Scientist: How does a nanobody grip a surface that mixes greasy side chains, exposed backbone and charged groups? It has to cover the first while giving the others partners worth leaving water for. Our target is a PIN domain-containing protein.

The target sequence is: MSELYFFDTYAFFEIINGNLNYKKYEEVNVITTVFNLAELNYGLKKEKDEKSANEITEKYRAFLVEVTLDDVKEAMSLKIKNKQMSIPDVIGYIIAKKYNAKFLTGDKEFKDKHNVEFVK

The starting nanobody is: QLQLVESGGGLVQAGGSMRLSCAASGSSDALIEGWHRQAPGKQRELVAAIVKTSTSYDDSVKGRFTISRDNTKNTVYLQMNSLKVEDTAVYYCARLVRDGGILRLYWGQGTQVTVSS

Backbone model:
């Protein structure tokens, strides 16, 4: 079954760390943004050496989708109403909505939002 | 270069049916093929999409609209049944394709659908 998911940064870390609750998402269609990969790369650099962090992040280049200024404007309207959500998360949520992708996250702020797949 | 051309729009009475077509010219390995619509004064919204072999629909059209693809003609269709005045909008086809190492969304120019009561 080919479903489309937007991976937030949390989802990438859980998959990389081998969380069994995320195993089924290793076989789905994935999109993400450069902002999520920025957070991933930073987090990996804190935990690993620079070469390993860059090599791991590079594996996900194919998932990158373009973010337009119009996408950003829409996302910031959501951000104003949801100050607890990070900028990468609101951009990712809007991108997921744009493509009817499920927003895969472990962030409880999104748990009850439309088209979210909440997994811890 | 990928070009998308919609056809099949026009005027239809409420309760009627209409089929939209989206013919693509140019090579395309699309992750998503879909239809969006924009009513006057409203934001453009997703109506239906194909991701590989899976289809999805906005709740407002589920059960009434069907998206399909004819691979031999490189054409995506939107069959619209039980049309309502609220379905009045410009309908755009769209494809999400890999271009320059990133997934980019390409749009057609749109076709007007007007549903009269």
């Amino acid at each position: 079954m080919s479903e489309l998911y937007f991976f937030d940064t949390y989802a990438f870390f859980e998959i990389i760390n081998g969380n069994l609750n995320y195993k089924k998402y290793e076989e789905v269609n994935v999109i993400t943004t450069v902002f999520n990969l920025a957070e991933l790369n930073y987090g990996l650099k804190k935990e690993k050496d620079e070469k390993s962090a860059n090599e791991i992040t590079e594996k996900y280049r194919a998932f990158l989708v373009e973010v337009t200024l119009d996408d950003v404007k829409e996302a910031m309207s959501l951000k104003i109403k949801n100050k607890q959500m990070s900028i990468p998360d609101v951009i990712g949520y809007i991108i997921a909505k744009k493509y009817n992708a499920k927003f895969l996250t472990g962030d409880k702020e999104f748990k009850d939002k439309h088209n979210v797949e909440f997994v811890k | 270069q990928l070009q998308l051309v919609e056809s099949g729009g026009g005027l239809v009475q409420a309760g009627g049916s209409m089929r939209l077509s989206c013919a693509a010219s140019g090579s395309s390995d699309a992750l998503i093929e879909g239809w969006h619509r924009q009513a006057p004064g409203k934001q453009r919204e997703l109506v239906a999409a194909i991701v590989k072999t899976s289809t999805s629909y906005d709740d407002s059209v589920k059960g009434r609209f069907t998206i399909s693809r004819d691979n031999t003609k490189n054409t995506v269709y939107l069959q619209m049944n039980s049309l309502k005045v609220e379905d009045t909008a410009v309908y755009y086809c769209a494809r999400l394709v890999r271009d320059g190492g990133i997934l980019r969304l390409y749009w057609g120019q749109g076709t007007q659908v007007t549903v009269s009561s």

Colleague: Every structure and outcome here is computed, with binding judged from predicted interfaces rather than measurements. Numbering runs sequentially along each chain, not by an antibody scheme. Replacements are always in the binder, and the partners they touch belong to the target.

Scientist: The first trial is I32K+L103I. Ile32 in CDR1 rests against the target's Leu4 and Tyr99. Leu103 in CDR3 touches Leu64 and Val65, and its backbone hydrogen-bonds to those of Leu64 and Glu66.

Colleague: It is a large predicted loss, with no reliable pose. Burying a lysine could be costly, and isoleucine, which branches beside the backbone, might disturb the pairing.

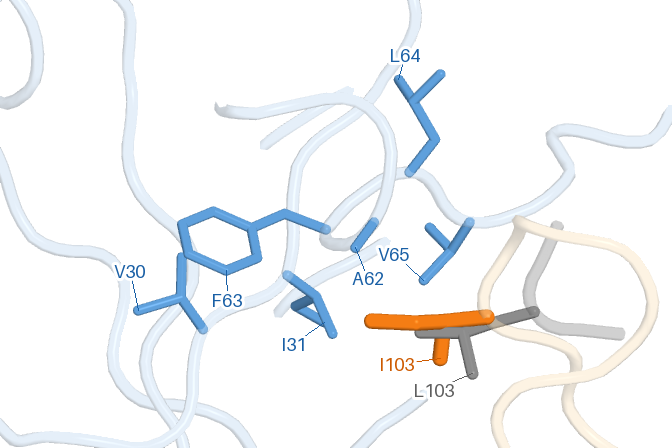
L103I near target Leu64 and Val65, with the old side chain gray, the new one orange and target residues blue. Throughout, dashed lines are the polar contacts of just the one model drawn; only those that persist from model to model count as bonds in the text.

Scientist: What about S56T+Y57A+G101L? In CDR2, Ser56 hydrogen-bonds to the target's Asn100, which Tyr57 grazes. Gly101 in CDR3 just reaches Arg61.

Colleague: This ranks worse than the start. The binder's placement is uncertain, so contacts cannot tell us which replacement is responsible.

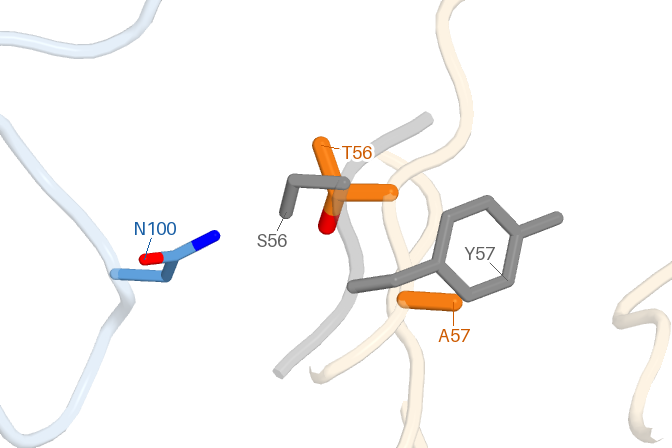
S56T+Y57A beside target Asn100.

Scientist: And S56Q+I102W+R104D? Ser56 bonds to Asn100. In CDR3, Ile102 lies along the target's Leu64, Val65 and Glu66, and Arg104 forms a salt bridge with Glu66.

Colleague: Predicted affinity falls sharply, and no dependable pose emerges. Aspartate may repel Glu66, while the two larger side chains may not fit.

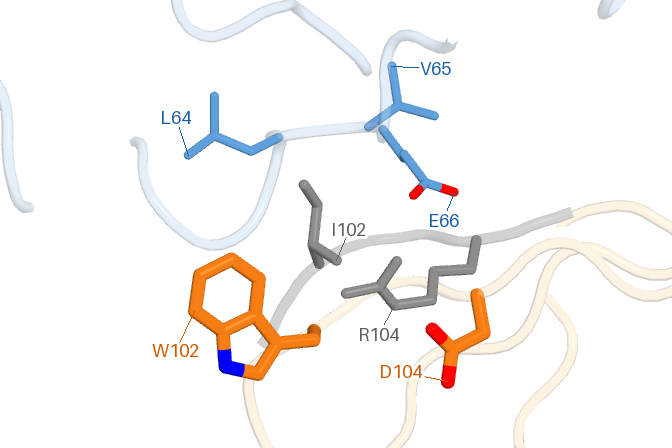
I102W+R104D laid onto the earlier design's pose, near target Leu64, Val65 and Glu66.

Scientist: Next is L103V+L105Y. Leu103 pairs with the target's backbone, and Leu105, also in CDR3, leans on Tyr99.

Colleague: It ranks far worse, without a trustworthy pose, so we keep the starting design. Valine branches as isoleucine does, which hints at a shape problem at 103, but the bulkier Tyr105 could equally be responsible.

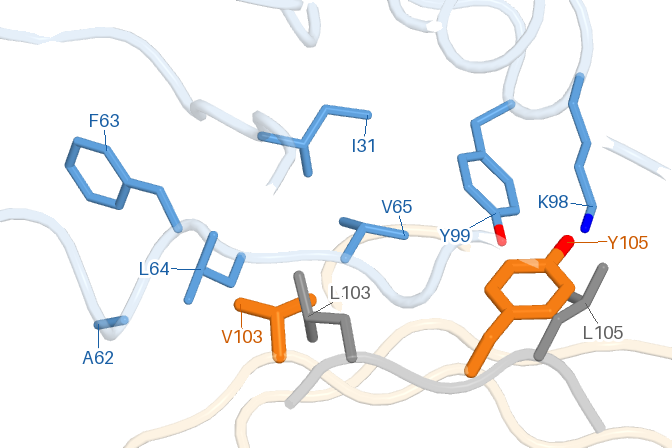
L103V+L105Y with target Leu64, Val65, Lys98 and Tyr99.

Scientist: How does S54W+L103F+R104K fare? Ser54 in CDR2 hydrogen-bonds to the backbone of the target's Ser2, Leu103 lies against Leu64 and Val65, and Arg104 bridges to Glu66.

Colleague: The modelled interface improves, making this the best design so far. Trp54 trades the hydrogen bond for packing against Ser2 and Glu3. Phe103 keeps leucine's contacts, and Lys104 touches Glu66 without the salt bridge. The broad tryptophan ring may more than repay the lost polar bonds, though its effect isn't isolated.

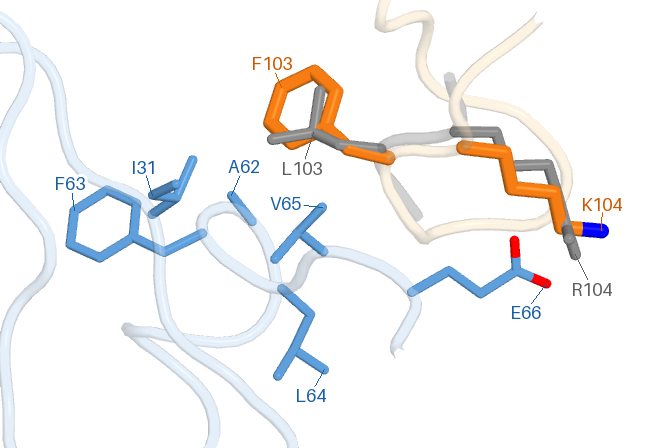
L103F+R104K beside target Leu64, Val65 and Glu66.

Scientist: On that design comes I32W+F103N. Ile32 touches Leu4 and Tyr99, while Phe103 covers Leu64 and Val65 and maintains the backbone pairing.

Colleague: That is a predicted gain, and both replacements carry forward. Trp32 rests on Tyr99 and hydrogen-bonds to its backbone. Asn103 keeps the pairing and the Val65 contact, adding side-chain bonds to the backbones of Ala62 and Leu64. Either may help by satisfying exposed backbone groups.

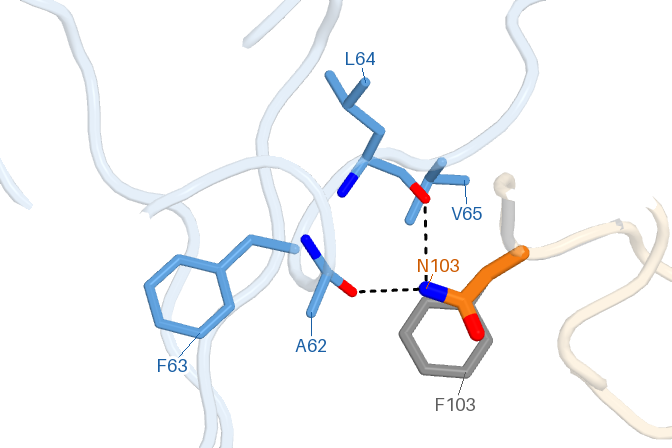
F103N with target Ala62, Phe63, Leu64 and Val65.

Scientist: Then W32F+W54S+G101N? Trp32 bonds to Tyr99, Trp54 now spans Ser2, Glu3 and Leu4, and Gly101 brushes Arg61.

Colleague: Predicted affinity is much lower. Phe32 still touches Tyr99 but lacks a ring NH to bond with, and Ser54 hardly reaches Glu3. Asn101 meets Arg61, the binder's Leu31 gains Leu4 and Asn29, and its Lys52 gains Asn29, yet these apparently cannot make up for the tryptophans.

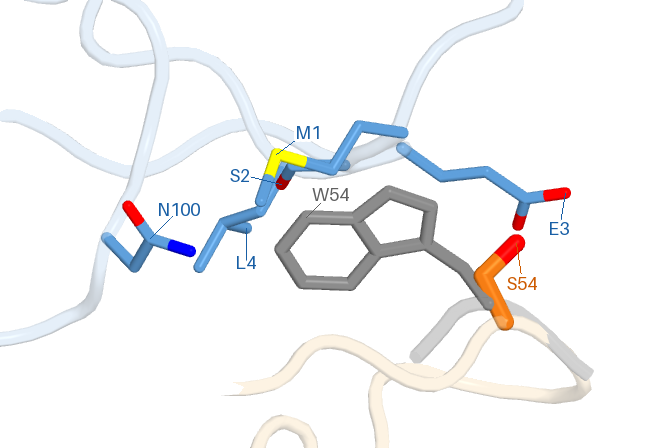
W54S near target Ser2, Glu3 and Leu4.

Scientist: Consider L96K+G101F+N103T. Leu96 in CDR3 contacts Val65 and Tyr99, Gly101 skims Arg61, and Asn103 bonds to the target's backbone.

Colleague: The predicted loss is large, and the pose is unresolved. Lysine may put charge into a hydrophobic contact. Threonine is another beta-branched residue at 103, and probably cannot reproduce asparagine's bonds.

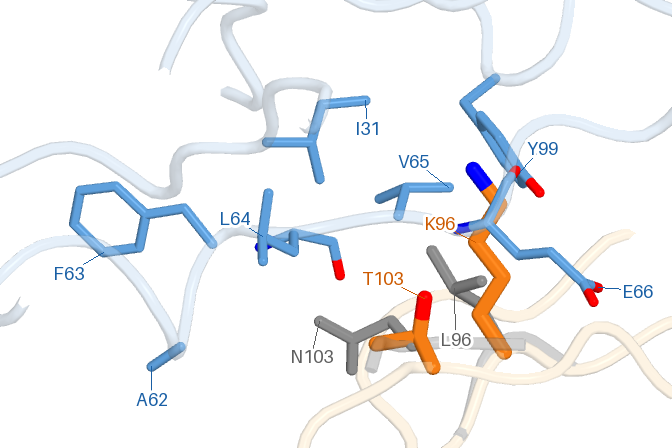
L96K+N103T laid onto the earlier design's pose, near target Ala62, Leu64, Val65 and Tyr99.

Scientist: What happens with V51I+W54S+G101N? Val51 in CDR2 touches Asn29, Trp54 covers Ser2 through Leu4, and Gly101 sits at the edge of Arg61.

Colleague: The modelled interface deteriorates badly. Ile51 contacts Leu4 instead of Asn29, and Asn101 rests on Arg61, but Ser54 only grazes Met1 and Ser2. Losing the ring's coverage of the target's N-terminus is a plausible cause.

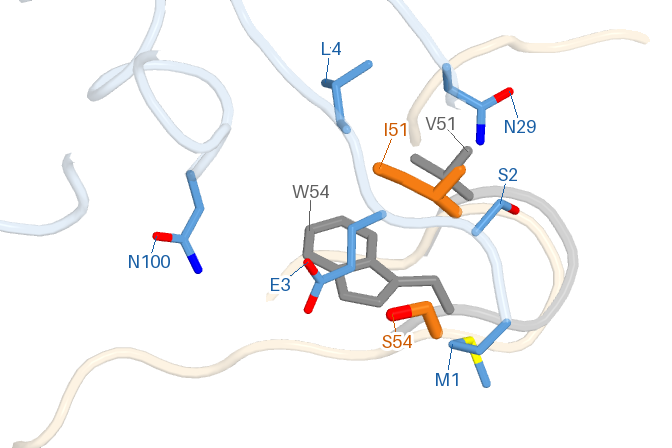
V51I+W54S with target Met1, Ser2, Leu4 and Asn29.

Scientist: And W32I+V51L, where Trp32 packs and bonds at Tyr99 and Val51 meets Asn29?

Colleague: It ranks far below the best design so far. Ile32 still touches Tyr99 and Leu51 still touches Asn29, but the bond to Tyr99's backbone is gone. That suggests hydrophobic contact alone is insufficient at 32, although leucine's shape may also matter.

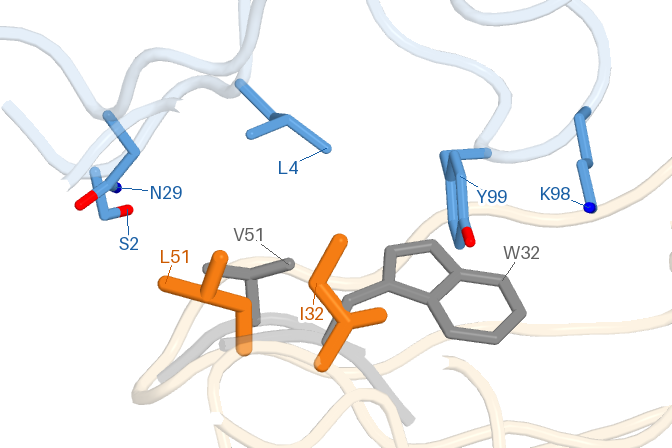
W32I+V51L near target Leu4, Asn29 and Tyr99.

Scientist: Now take V51I+D99G+G101N. Val51 touches Asn29, the binder's Asp99 in CDR3 has no steady partner, and Gly101 just reaches Arg61.

Colleague: Predicted affinity rises, and this becomes the best design so far. Ile51 spans Leu4 and Asn29, Asn101 hydrogen-bonds to Arg61, and Gly99 remains unpartnered. The binder's framework His36 now touches Lys98 and bonds to its backbone. In exchange, Asn103 loses Val65 and its backbone bond to Glu66, and Lys104 leaves Glu66. Since V51I+G101N ranks far worse alongside W54S, the difference lies in keeping Trp54, adding Gly99, or both. Glycine might let the loop settle differently.

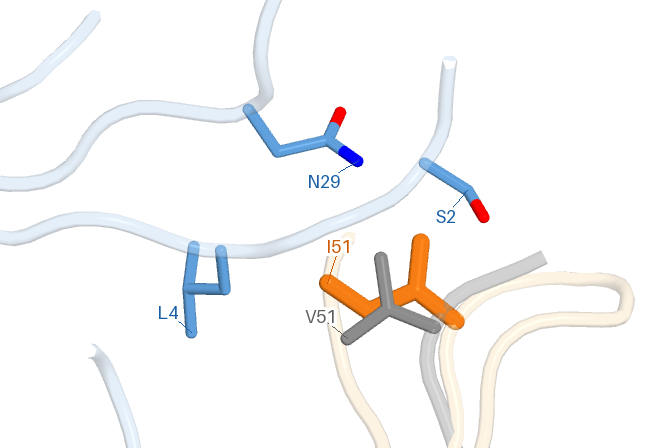
V51I beside target Ser2, Leu4 and Asn29.

Scientist: From there, what does W54M+S56E+Y57F do? Trp54 covers Ser2 through Leu4, Ser56 bonds to Asn100, and Tyr57 brushes it.

Colleague: It brings a large predicted loss. Met54 misses Leu4, Glu56 touches Asn100 without bonding, and Phe57 has no steady contact. Packing also disappears between His36 and Lys98, and between Ile51 and Asn29. Reduced coverage and the missing bond may together loosen CDR2.

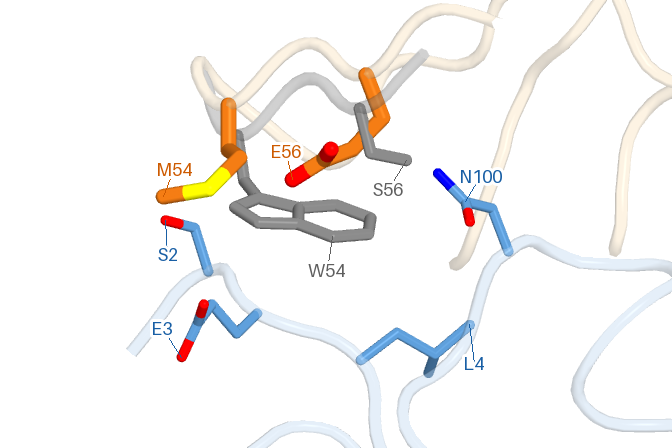
W54M+S56E with target Ser2, Glu3, Leu4 and Asn100.

Scientist: How about I51N+S56N? Ile51 lies across Leu4 and Asn29, and Ser56 has its bond to Asn100.

Colleague: Predicted affinity falls steeply, and the binder shifts. Both new asparagines merely skim Asn100. His36 leaves Lys98 and framework Leu46 leaves Asn100, while Trp32 picks up Asn100 and Leu31 meets Asn29. A polar residue at 51 probably makes a poor neighbor for Leu4.

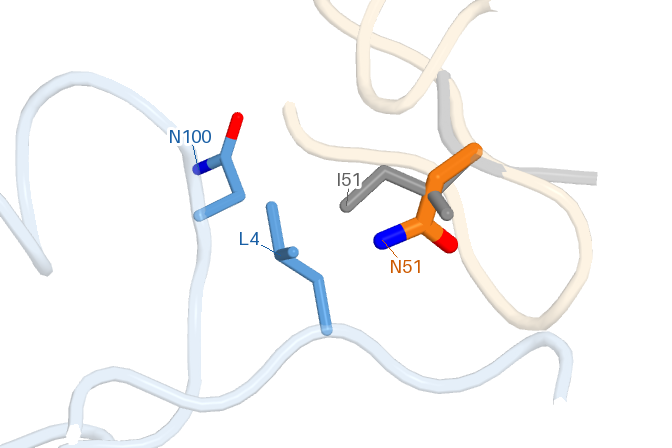
I51N near target Leu4 and Asn100, with the old binder laid onto the new pose.

Scientist: Next is S56L+N101E+I102L. Ser56 bonds to the target's Asn100, Asn101 bonds to Arg61, and Ile102 follows Leu64 through Glu66.

Colleague: This ranks far worse, with no convincing placement. Leucine cannot supply serine's side-chain bond, and any attraction between Glu101 and Arg61 seems insufficient, but the cause remains open.

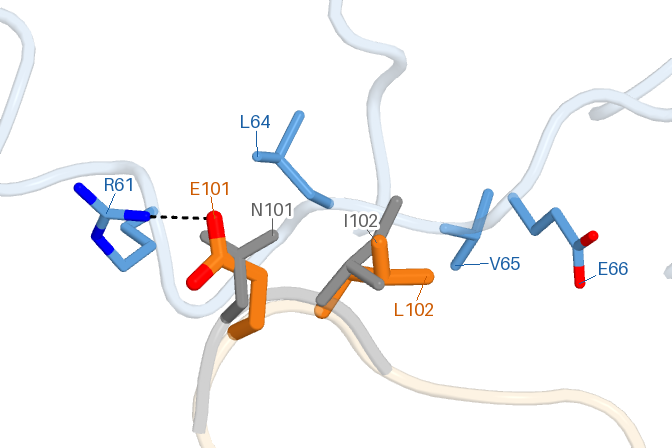
N101E+I102L with target Arg61, Leu64, Val65 and Glu66.

Scientist: What of W32V+N101T? Trp32 bonds to Tyr99's backbone, and Asn101 to Arg61.

Colleague: Predicted affinity is far lower, and the pose is unreliable. Valine offers neither tryptophan's breadth nor its hydrogen-bond donor, which fits the other trials at 32, though threonine may contribute.

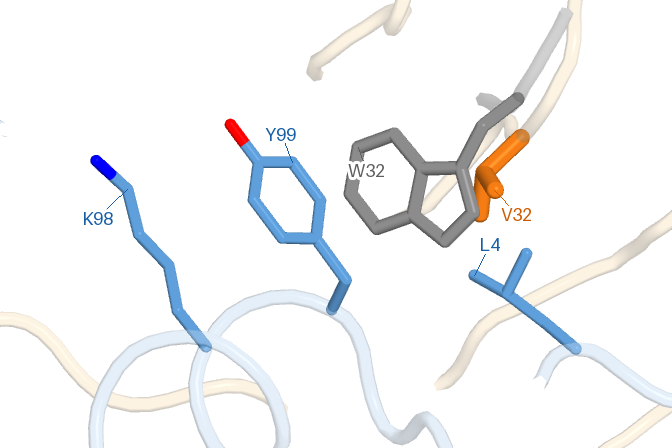
W32V near target Leu4, Lys98 and Tyr99.

Scientist: And I51V+S56N? Again, Ile51 spans Leu4 and Asn29, and Ser56 bonds to Asn100.

Colleague: The modelled interface deteriorates greatly. Asn56 both bonds to and rests against Asn100, but Val51 only brushes Ser2, Leu4 and Asn29, and His36 loses its Lys98 packing. Valine serves in earlier designs, so isoleucine's extra carbon may matter especially in this one, or asparagine may be too large at 56.

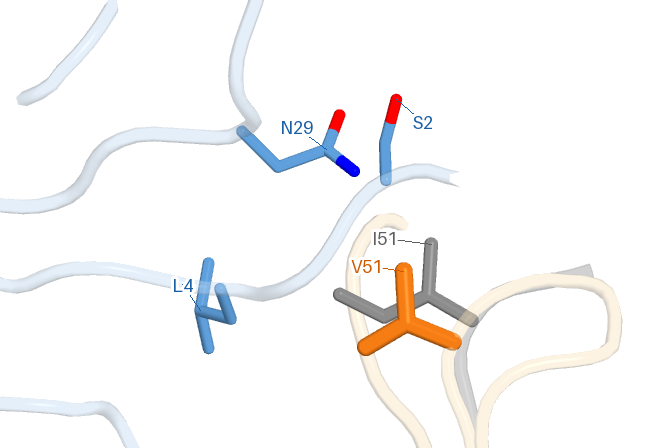
I51V beside target Ser2, Leu4 and Asn29.

Scientist: Then W54A+S56R+I102Q? Trp54 covers the target's N-terminus, Ser56 bonds to Asn100, and Ile102 contacts Leu64 through Glu66.

Colleague: The result is a large predicted loss. Arg56 touches Asn100 and forms a salt bridge with Glu3, but Ala54 scarcely meets Ser2, Gln102 keeps only Leu64, and Ile51 loses Asn29. The new charge pair seemingly cannot repay so much lost packing.

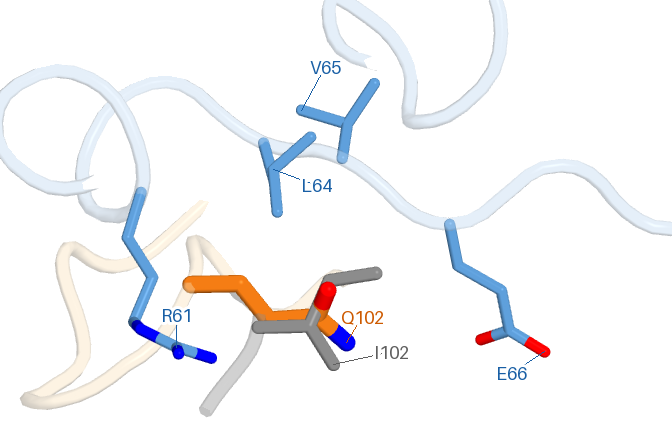
I102Q with target Arg61, Leu64, Val65 and Glu66.

Scientist: How does I102Y+L105M compare? Ile102 lies along Leu64 through Glu66, and Leu105 now touches Lys98 and Tyr99.

Colleague: It ranks much worse. Both new residues keep the same partners, Ser56 adds packing against Asn100, and Asn103 regains its backbone bond to Glu66, while His36 loses its Lys98 packing. These contacts don't explain so large a drop.

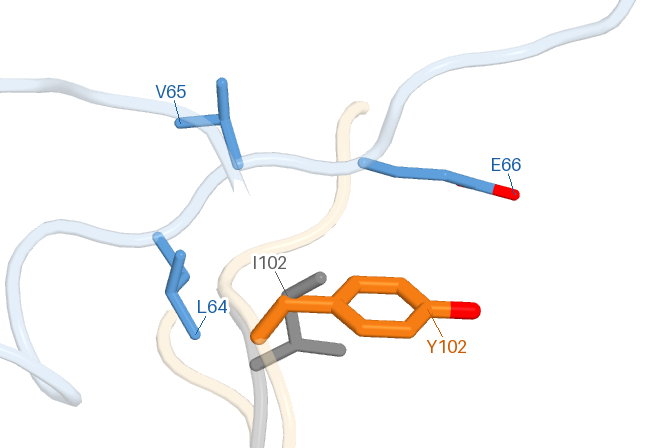
I102Y beside target Leu64, Val65 and Glu66.

Scientist: What about Y57H+R98K+L105D? Tyr57 grazes Asn100, the binder's Arg98 in CDR3 now only brushes Ala62, and Leu105 rests on the target's Lys98 and Tyr99.

Colleague: Predicted affinity falls a long way. Neither His57 nor the new lysine holds a steady contact. Asp105 forms a salt bridge with the target's Lys98 and a hydrogen bond to Tyr99, but lies near the negative Glu66. Asn103 regains its Glu66 bond, while His36, Ile51 and Trp54 each lose packing. Repulsion and the cost of stripping water from aspartate may outweigh the new bonds.

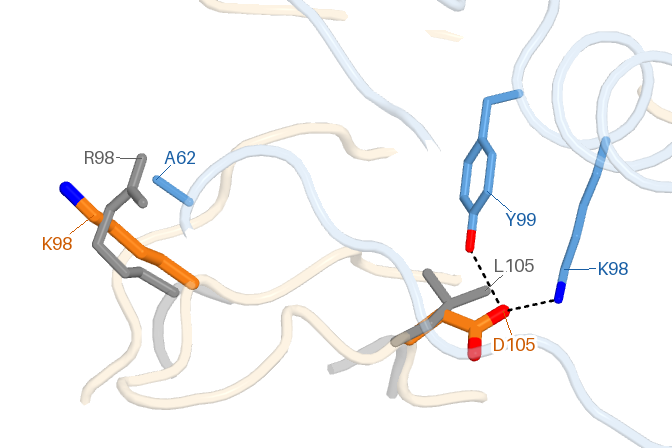
R98K+L105D near target Ala62, Lys98 and Tyr99.

Scientist: Which design is best overall?

Colleague: The one carrying I32W+V51I+S54W+D99G+G101N+L103N+R104K. It ranks far better than the start, and its interface is confidently predicted.

Its sequence is: QLQLVESGGGLVQAGGSMRLSCAASGSSDALWEGWHRQAPGKQRELVAAIIKTWTSYDDSVKGRFTISRDNTKNTVYLQMNSLKVEDTAVYYCARLVRGGNINKLYWGQGTQVTVSS

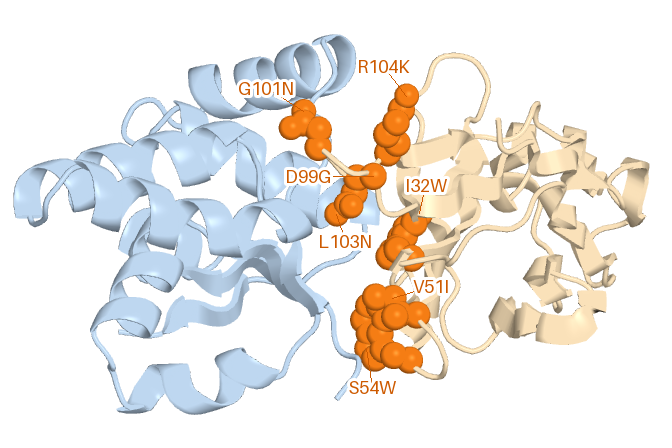
The whole final complex, with the target pale blue, the binder pale orange and side chains that differ from the start as orange spheres.

Scientist: So what does this target want from a binder?

Colleague: The predictions favor broad packing combined with hydrogen bonds to exposed backbone, though every trial combines replacements, so individual preferences are inferred. Around the target's Lys98 and Tyr99, they favor rings that can do both, the binder's Trp32 and His36, supported by hydrophobic Leu96 and Leu105. In CDR2, they favor Ile51 across Leu4 and Asn29, a large aromatic Trp54 over the N-terminus, and a small polar Ser56 bonding to Asn100, which Leu46 also touches. Along the target's Arg61 through Glu66, they favor aliphatic Ile102 between two amides, Asn101 for Arg61 and Asn103 for the backbone.

They disfavor shrinking either tryptophan, enlarging Ser56, beta-branching at 103, and putting charge at 32, 96 or 105. A new salt bridge appears to be a poor exchange for well-fitted packing on this surface.